# A nanobody against an SCP2 domain

The target is an SCP2 domain-containing protein, or possibly one domain of it. Its site is largely helical, combining hydrophobic residues with lysines and arginines.

Target sequence: MLEILLTMQQRLDASPHLLRLGKLFCETVLIEVEDRSFYLQFRDGHLVSITPGPSAKTPWRFALRTDKAALAAFWEPVPKPGFHDIFGLVKIGRGRIDGDILALVKNLRFFKEFMALGRPAAGGEKPA

Starting nanobody: QVQLQESGGGLVQAGGSLRLSCAASGSTSSAEGMGWYRQAPGKQRELVAHSLSPGIKFYADSVKGRFTISRDNAKNTVYLQMNSLKPEDTAVYYCNAIIYPGDGGWKEYWGQGTQVTVSS

Predicted complex (target, then binder):
Amino acid sequence: MLEILLTMQQRLDASPHLLRLGKLFCETVLIEVEDRSFYLQFRDGHLVSITPGPSAKTPWRFALRTDKAALAAFWEPVPKPGFHDIFGLVKIGRGRIDGDILALVKNLRFFKEFMALGRPAAGGEKPA
Amino acid sequence: QVQLQESGGGLVQAGGSLRLSCAASGSTSSAEGMGWYRQAPGKQRELVAHSLSPGIKFYADSVKGRFTISRDNAKNTVYLQMNSLKPEDTAVYYCNAIIYPGDGGWKEYWGQGTQVTVSS
């Protein structure tokens, strides 16, 4: 899990279009996968800190909560139908968003593309 | 200039239903998300429901199973169907719209609010 997040951090730094898309995003996001959690701190579209949890005192703006199998399916090079969009996990009942939904909606395109950076293949982009 | 106009609020008995509407005018762009927030006297504004384009919806736990959000994207309009209303649902309901300019960032718009009062 942490290795994939570090790879996503590196790929974000190498993505000028994505940095520009997330230029106003300065929030901490909690990513929870079953019993593991990670606090992702963003500043001006950069992922500046990845901190393993749990930590009851670490503030976060919104959280994505999912299971290992769903996230692994989302990160497949060619995801199956229903797993190609991180928010599609919410639609099929395999993901949950908690916290400040408005903050998420304001940065929806950025966060959607950021989460997809965890895919191993350069051709990981898929039609909607 | 983008403006949001809410309608459909009013007084209703507990267990009753209301349907709120909010239309966005003056925009050439479709909203990325439209939603409903509410504020009761002496409380902070809270999420009720938010709809992303297309078909992804979020609800506060307190309204799940009773309220349904829907959108008509051609009209830039969001609806909130409120069933099984409780006195705790009494609040001013505000419409929200988020429009992305395409290069990062966002523009946020709020309606003036519509009062919903649920009597016991």
């Amino acid at each position: 899990m942490l290795e994939i997040l570090l790879t996503m951090q590196q790929r974000l730094d190498a993505s000028p279009h994505l940095l520009r898309l997330g230029k106003l995003f300065c929030e901490t996001v909690l990513i929870e996968v079953e019993d593991r959690s990670f606090y992702l701190q963003f500043r001006d579209g950069h992922l500046v800190s990845i901190t393993p949890g749990p930590s009851a005192k670490t503030p976060w703006r919104f959280a994505l909560r999912t299971d290992k199998a769903a996230l692994a399916a989302f990160w497949e090079p060619v995801p199956k139908p229903g797993f190609h969009d991180i928010f599609g996990l919410v639609k099929i009942g395999r993901g949950r968003i908690d916290g400040d939904i408005l903050a998420l909606v304001k940065n929806l395109r950025f966060f959607k593309e950021f989460m997809a950076l965890g895919r191993p293949a350069a051709g990981g982009e898929k039609p909607a | 200039q983008v403006q949001l106009q809410e309608s459909g609020g009013g007084l209703v008995q507990a267990g009753g239903s209301l349907r709120l509407s909010c239309a966005a005018s003056g925009s050439t762009s479709s909203a990325e998300g439209m939603g409903w927030y509410r504020q009761a006297p002496g409380k902070q504004r809270e999420l009720v429901a938010h709809s992303l384009s297309p078909g992804i919806k979020f609800y506060a736990d307190s309204v799940k199973g009773r309220f349904t959000i829907s959108r008509d994207n051609a009209k830039n309009t969001v609806y909130l169907q409120m069933n099984s209303l409780k006195p705790e649902d009494t609040a001013v309901y505000y419409c929200n719209a988020i429009i992305y300019p395409g290069d990062g960032g966002w523009k946020e718009y709020w309606g003036q609010g519509t009062q919903v009062t649920v009597s016991s």

Numbering is sequential along each chain, with no antibody scheme. Every structure and binding change here is computed rather than measured. Each design mutates the parent, the best nanobody so far.

At the start, binder Leu52, Ile56 and Phe58 in CDR2 cover hydrophobic surface. In CDR3, Ile98 lies against target Leu102, Val105 and Lys106, and binder Tyr100 reaches the target backbone. Binder Glu32 and Glu108 form salt bridges with target Arg109 and Lys106, respectively.

## CDR3 and the surface around target Lys106

Design 1, p.Tyr100Phe + p.Asp103Leu, is evaluated for binding, and the predicted effect is unfavorable. The parent's Tyr100 hydrogen-bonds to the backbone of target Val105, Lys106 and Leu108, while its Asp103 has no steady partner. The variant cannot be placed reliably. Losing the tyrosine hydroxyl is a plausible cause, though it is not tested alone.

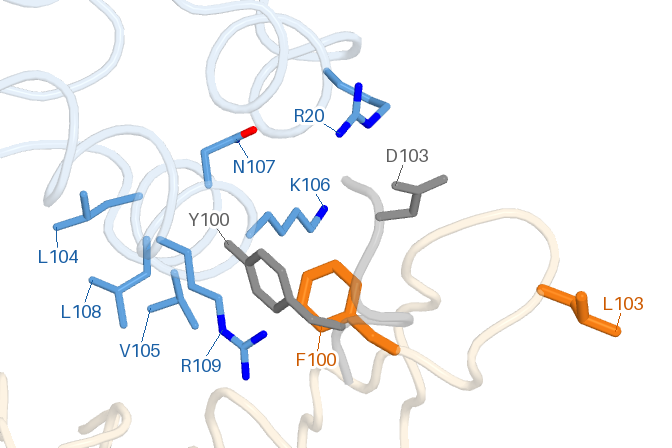
Mutations p.Tyr100Phe + p.Asp103Leu are overlaid on the parent's pose near target Arg20 and Lys106, with old side chains gray, new ones orange and target residues blue. In every panel, a dashed line is a polar contact in that particular model; the text counts only contacts that most of the models share.

For design 2, p.Tyr100Arg + p.Glu108Ala, the computed result is a loss relative to the parent. No dependable pose emerges. The pair removes the salt bridge to target Lys106 and puts a positive charge near target Arg109, probably a poor match for this basic patch.

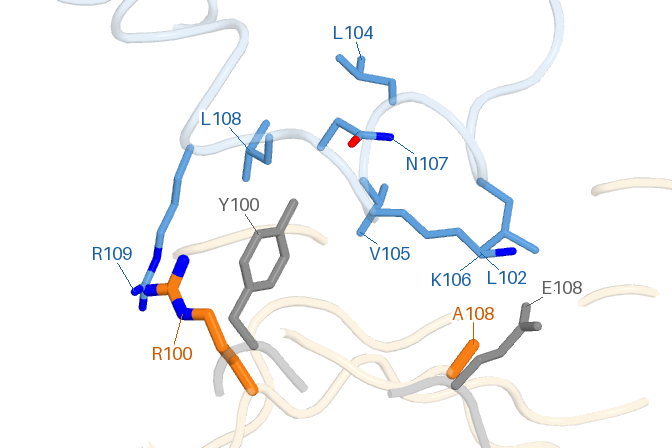
Mutations p.Tyr100Arg + p.Glu108Ala are overlaid near target Lys106 and Arg109.

With p.Ser29Phe + p.Leu52Ile + p.Gly104Pro in design 3, predicted binding rises, and this becomes the parent. Binder Ile52 keeps leucine's contacts with target Val105 and Leu108. Binder Phe29 finds no steady partner, and Pro104 only grazes target Arg20. Elsewhere, binder Trp106 gains target Leu24, but the contacts do not reveal which mutation helps.

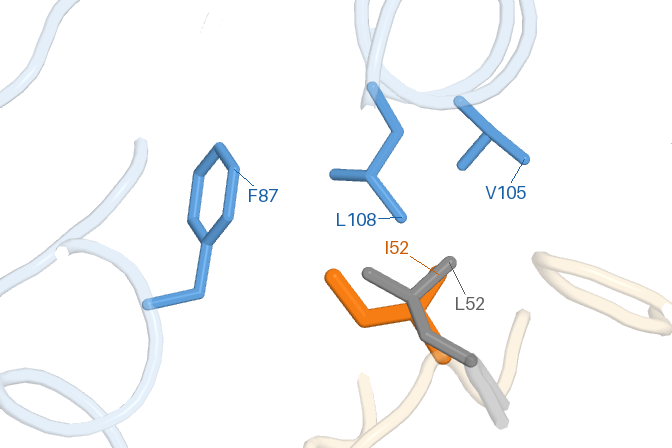
Mutation p.Leu52Ile appears with target Phe87, Val105 and Leu108.

Design 4 tests p.Ile98Pro + p.Gly105Val, and the prediction is strongly unfavorable, with no trustworthy pose. The parent's Ile98 contacts target Leu102, Val105 and Lys106, whereas its Gly105 only brushes target Leu21. Proline may distort the base of CDR3, and valine may restrict the loop.

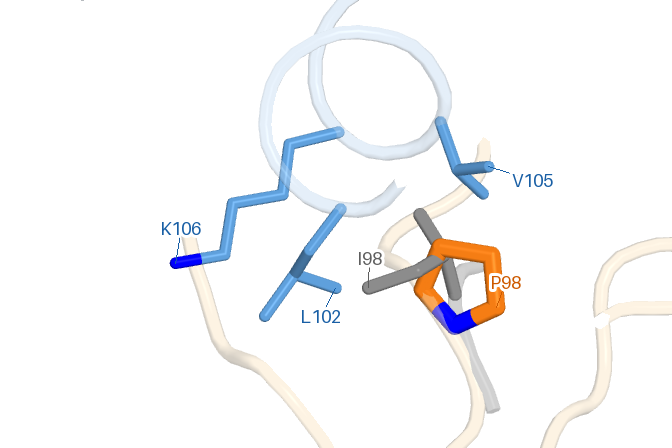
Mutation p.Ile98Pro is overlaid near target Leu102, Val105 and Lys106.

## CDR2, target Phe87 and the neighboring helix

For design 5, p.Ile52Pro + p.Pro54Leu + p.Tyr100Asp, the result is a large predicted loss, and placement is uncertain. In the parent, these positions supply hydrophobic contact with target Val105 and Leu108, a backbone hydrogen bond to target Lys91, and a hydrogen bond to target Lys106's backbone. Any of these could be disrupted.

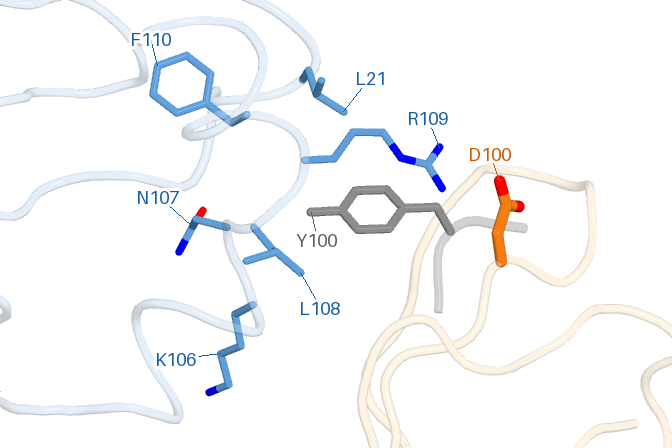
Mutation p.Tyr100Asp is overlaid near target Lys106 and Arg109.

With p.His50Ser + p.Ile56Val in design 6, modelled binding rises, and both are kept. Binder Ser50 retains only light contact with target Ile101 and Val105. Binder Val56 holds target Phe87 and Val90 and adds Lys91. Binder Ile52 now reaches target Phe87 and binder Ser53 hydrogen-bonds to target Lys112, although binder Trp110 leaves target Leu102. Smaller side chains may let CDR2 settle closer.

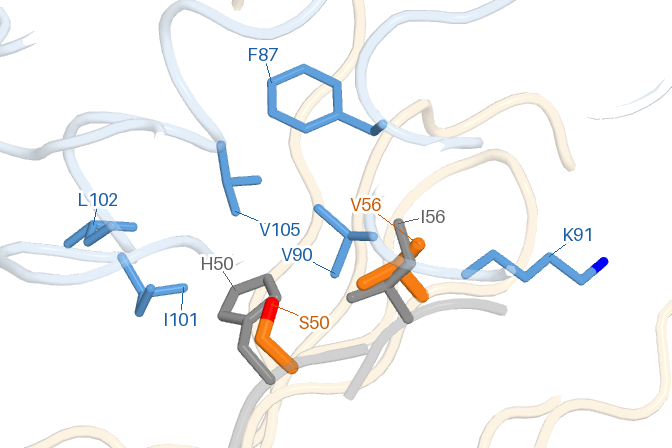
Mutations p.His50Ser + p.Ile56Val appear with target Phe87, Val90, Ile101 and Val105.

Design 7 evaluates p.Ile98Val + p.Gly105Pro, and the computed call is neutral, so the parent stays. Binder Val98 preserves contact with target Val105 and Lys106, suggesting that a smaller branched residue fits. Binder Pro105 rests on target Leu21 and binder Trp110 regains target Leu102, while binder Tyr100 loses its packing against target Leu108.

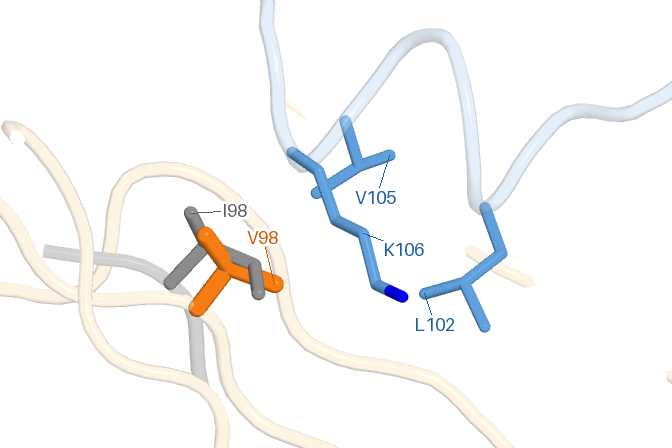
Mutation p.Ile98Val appears with target Leu102, Val105 and Lys106.

For design 8, p.Pro54His + p.Ile98Tyr + p.Pro104Trp, the modelled result is a large loss, without a reliable pose. The parent's Pro54 sits against target Asp85 and Phe87, its Ile98 against target Val105 and Lys106, and its Pro104 against target Leu24. Each replacement is bulkier, so crowding is plausible.

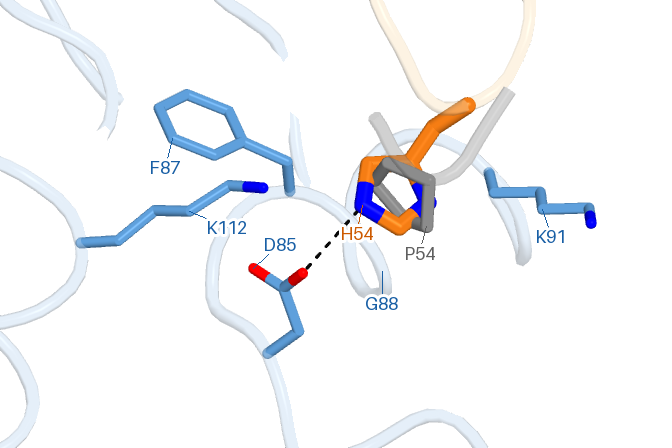
Mutation p.Pro54His appears with target Asp85, Phe87 and Lys91.

With p.Val56Thr + p.Gly102Asp in design 9, predicted binding stays level, and neither is kept. Binder Thr56 still touches target Val90 but trades packing against target Phe87 and Lys91 for a hydrogen bond to Phe87's backbone. Binder Asp102 has no steady partner. The new bond may offset losses such as binder Trp106 leaving target Leu24.

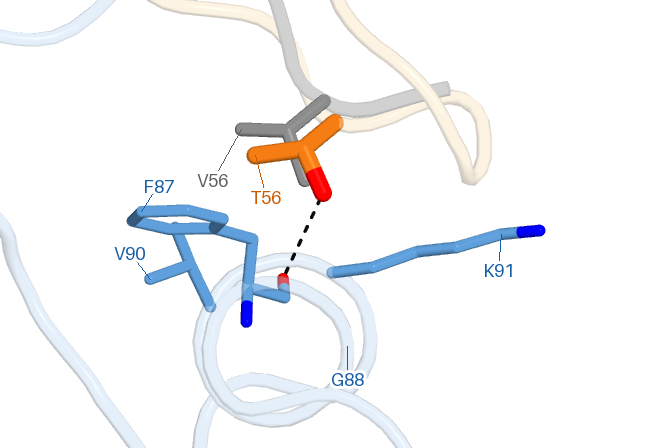
Mutation p.Val56Thr appears with target Phe87, Val90 and Lys91.

For design 10, p.Ile52Val + p.Gly102Ser, the predicted result is a loss. Binder Val52 keeps target Val105 and Leu108 but no longer reaches Phe87, while binder Ser102 loses a faint contact with target Leu21. Valine may be too short, though a lost hydrogen bond between binder Ser53 and target Lys112 could also matter.

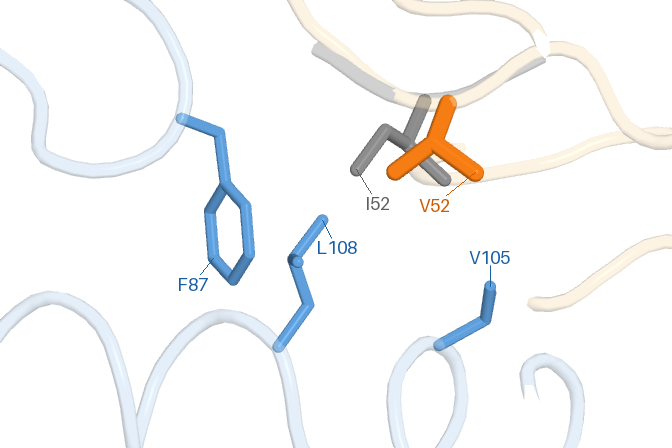
Mutation p.Ile52Val appears with target Phe87, Val105 and Leu108.

Design 11 tests p.Ile52Tyr + p.Phe58Ile + p.Asp103Thr, and the computed call is strongly unfavorable. Binder Tyr52 adds target Leu104, and binder Thr103 meets target Arg20. Binder Ile58 keeps target Ile101 but loses Ile97 and Leu104, and binder Val56 loses target Lys91. The large tyrosine may displace its neighbors even as it gains contact itself.

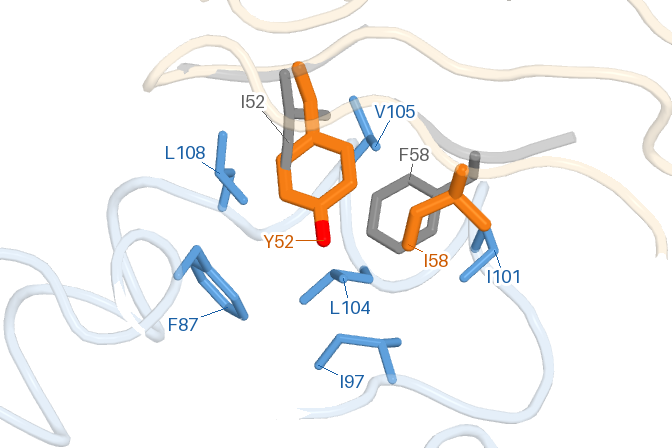
Mutations p.Ile52Tyr + p.Phe58Ile appear with target Phe87, Ile97, Ile101 and Leu104.

## The hydrophobic center and its charged rim

For design 12, p.Glu32Arg + p.Ile98Leu, the result is a large modelled loss, with no dependable placement. The parent's Glu32 lies near target Leu108 and Lys112, where arginine could meet repulsion. Leucine branches differently from isoleucine and may fit poorly against target Val105 and Lys106.

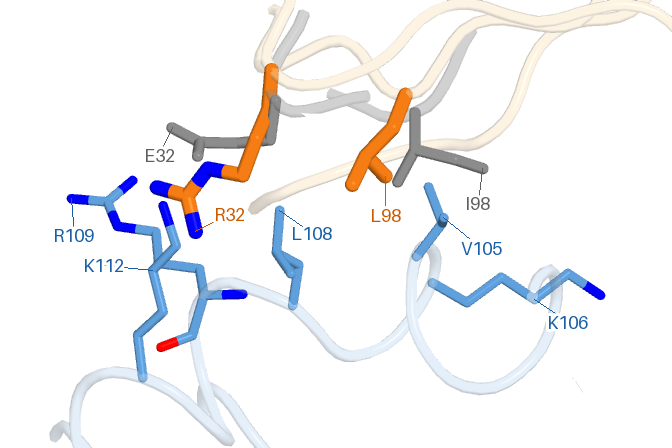
Mutations p.Glu32Arg + p.Ile98Leu are overlaid near target Val105, Arg109 and Lys112.

With p.Val56Ser + p.Tyr100Glu in design 13, expected binding falls sharply, and the pose is unresolved. The parent's Tyr100 hydrogen-bonds along the target backbone from Val105 to Arg109. Glutamate suits the local charge but cannot donate a hydrogen bond as tyrosine does. Serine also offers less hydrophobic surface to target Phe87 and Val90.

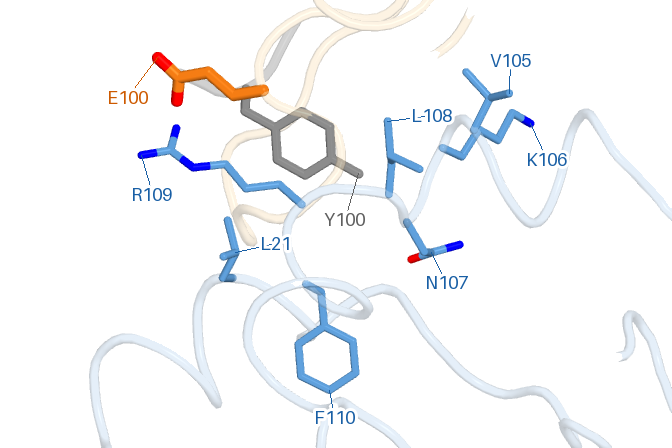
Mutation p.Tyr100Glu is overlaid near target Leu21 and Val105 through Phe110.

Design 14 evaluates p.Phe58Ile + p.Asp103Gly + p.Trp106Gly, and the prediction is favorable, making it the parent. Binder Ile58 holds target Ile97 and Ile101 this time, giving up only Leu104, so it is not inherently harmful. Binder Gly106 exchanges tryptophan's contacts with target Leu24 and Lys106 for a backbone-to-backbone hydrogen bond with that lysine.

Binder Gly103 merely skims target Leu21, binder Pro104 gains target Lys23, and binder Ser53 loses its bonds to target Lys112. The glycines may help CDR3 fit, but no mutation is isolated.

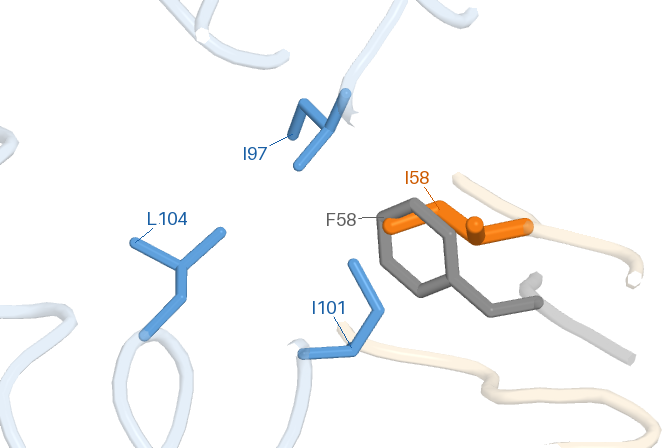
Mutation p.Phe58Ile appears with target Ile97, Ile101 and Leu104.

For design 15, p.Gly33Ser + p.Val56Asp + p.Glu108Asn, the computed result is a large loss, and placement is unreliable. The parent's Gly33 only grazes target Val105. Aspartate would put charge against hydrophobic target Phe87 and Val90, and asparagine removes the salt bridge to target Lys106. Either could be costly.

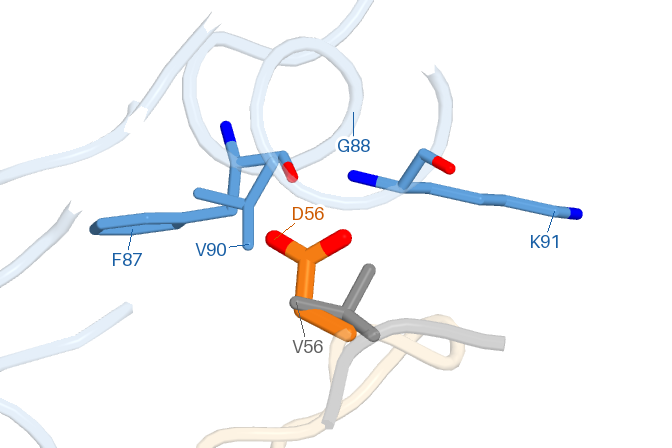
Mutation p.Val56Asp is overlaid near target Phe87, Val90 and Lys91.

With p.Gly33Ser + p.Gly55Asp in design 16, predicted binding rises, and both are kept. Where the glycines made marginal contact, binder Ser33 now rests against target Val105 and binder Asp55 forms a salt bridge with target Lys91. Binder Tyr100 gains a hydrogen bond to target Val105's backbone, while binder Ile98 loses target Leu102. Either mutation may drive the gain, and the shared serine suggests that design 15 suffers from its other mutations.

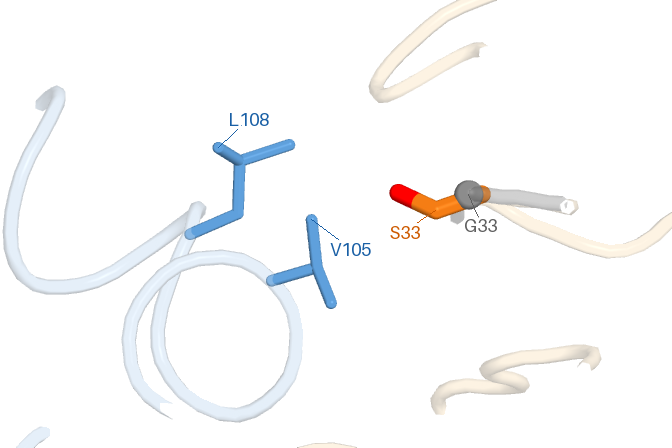
Mutation p.Gly33Ser appears with target Val105 and Leu108.

## The whole interface

Design 16 is the best overall, with a confidently modelled interface and far better predicted binding than the start. It carries the mutations of designs 3, 6, 14 and 16.

Final nanobody: QVQLQESGGGLVQAGGSLRLSCAASGSTFSAESMGWYRQAPGKQRELVASSISPDVKIYADSVKGRFTISRDNAKNTVYLQMNSLKPEDTAVYYCNAIIYPGGPGGKEYWGQGTQVTVSS

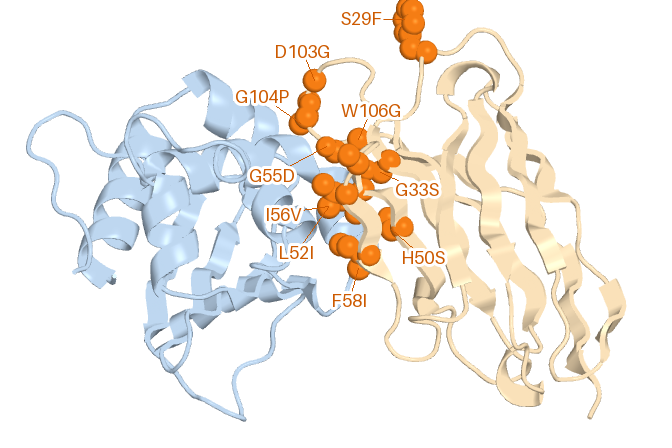
The final complex shows the target in pale blue and the binder in pale orange, with side chains that differ from the start as orange spheres.

The predictions favor moderately sized, branched side chains on the hydrophobic center: binder Ile52 on target Phe87 and Val105, binder Val56 on target Phe87 and Val90, binder Ile58 on target Ile97 and Ile101, and binder Ile98 on target Val105 and Lys106. Binder Thr56 and Val98 appear tolerated. The unmutated framework residues Tyr37, Leu47 and Trp110 cover target Ile101 and Leu102.

Around this center, they favor binder Tyr100 bonding to the target backbone, with Gly106 adding a backbone bond of its own. Acidic binder residues at 32, 55 and 108 face target Arg109, Lys91 and Lys106, respectively.

Because mutations always come in groups, the cautions are inferences. The predictions argue against replacing binder Tyr100, removing the acids at 32 or 108, shortening Ile52, putting proline or tyrosine at 52 or 98, or placing a charge at 56.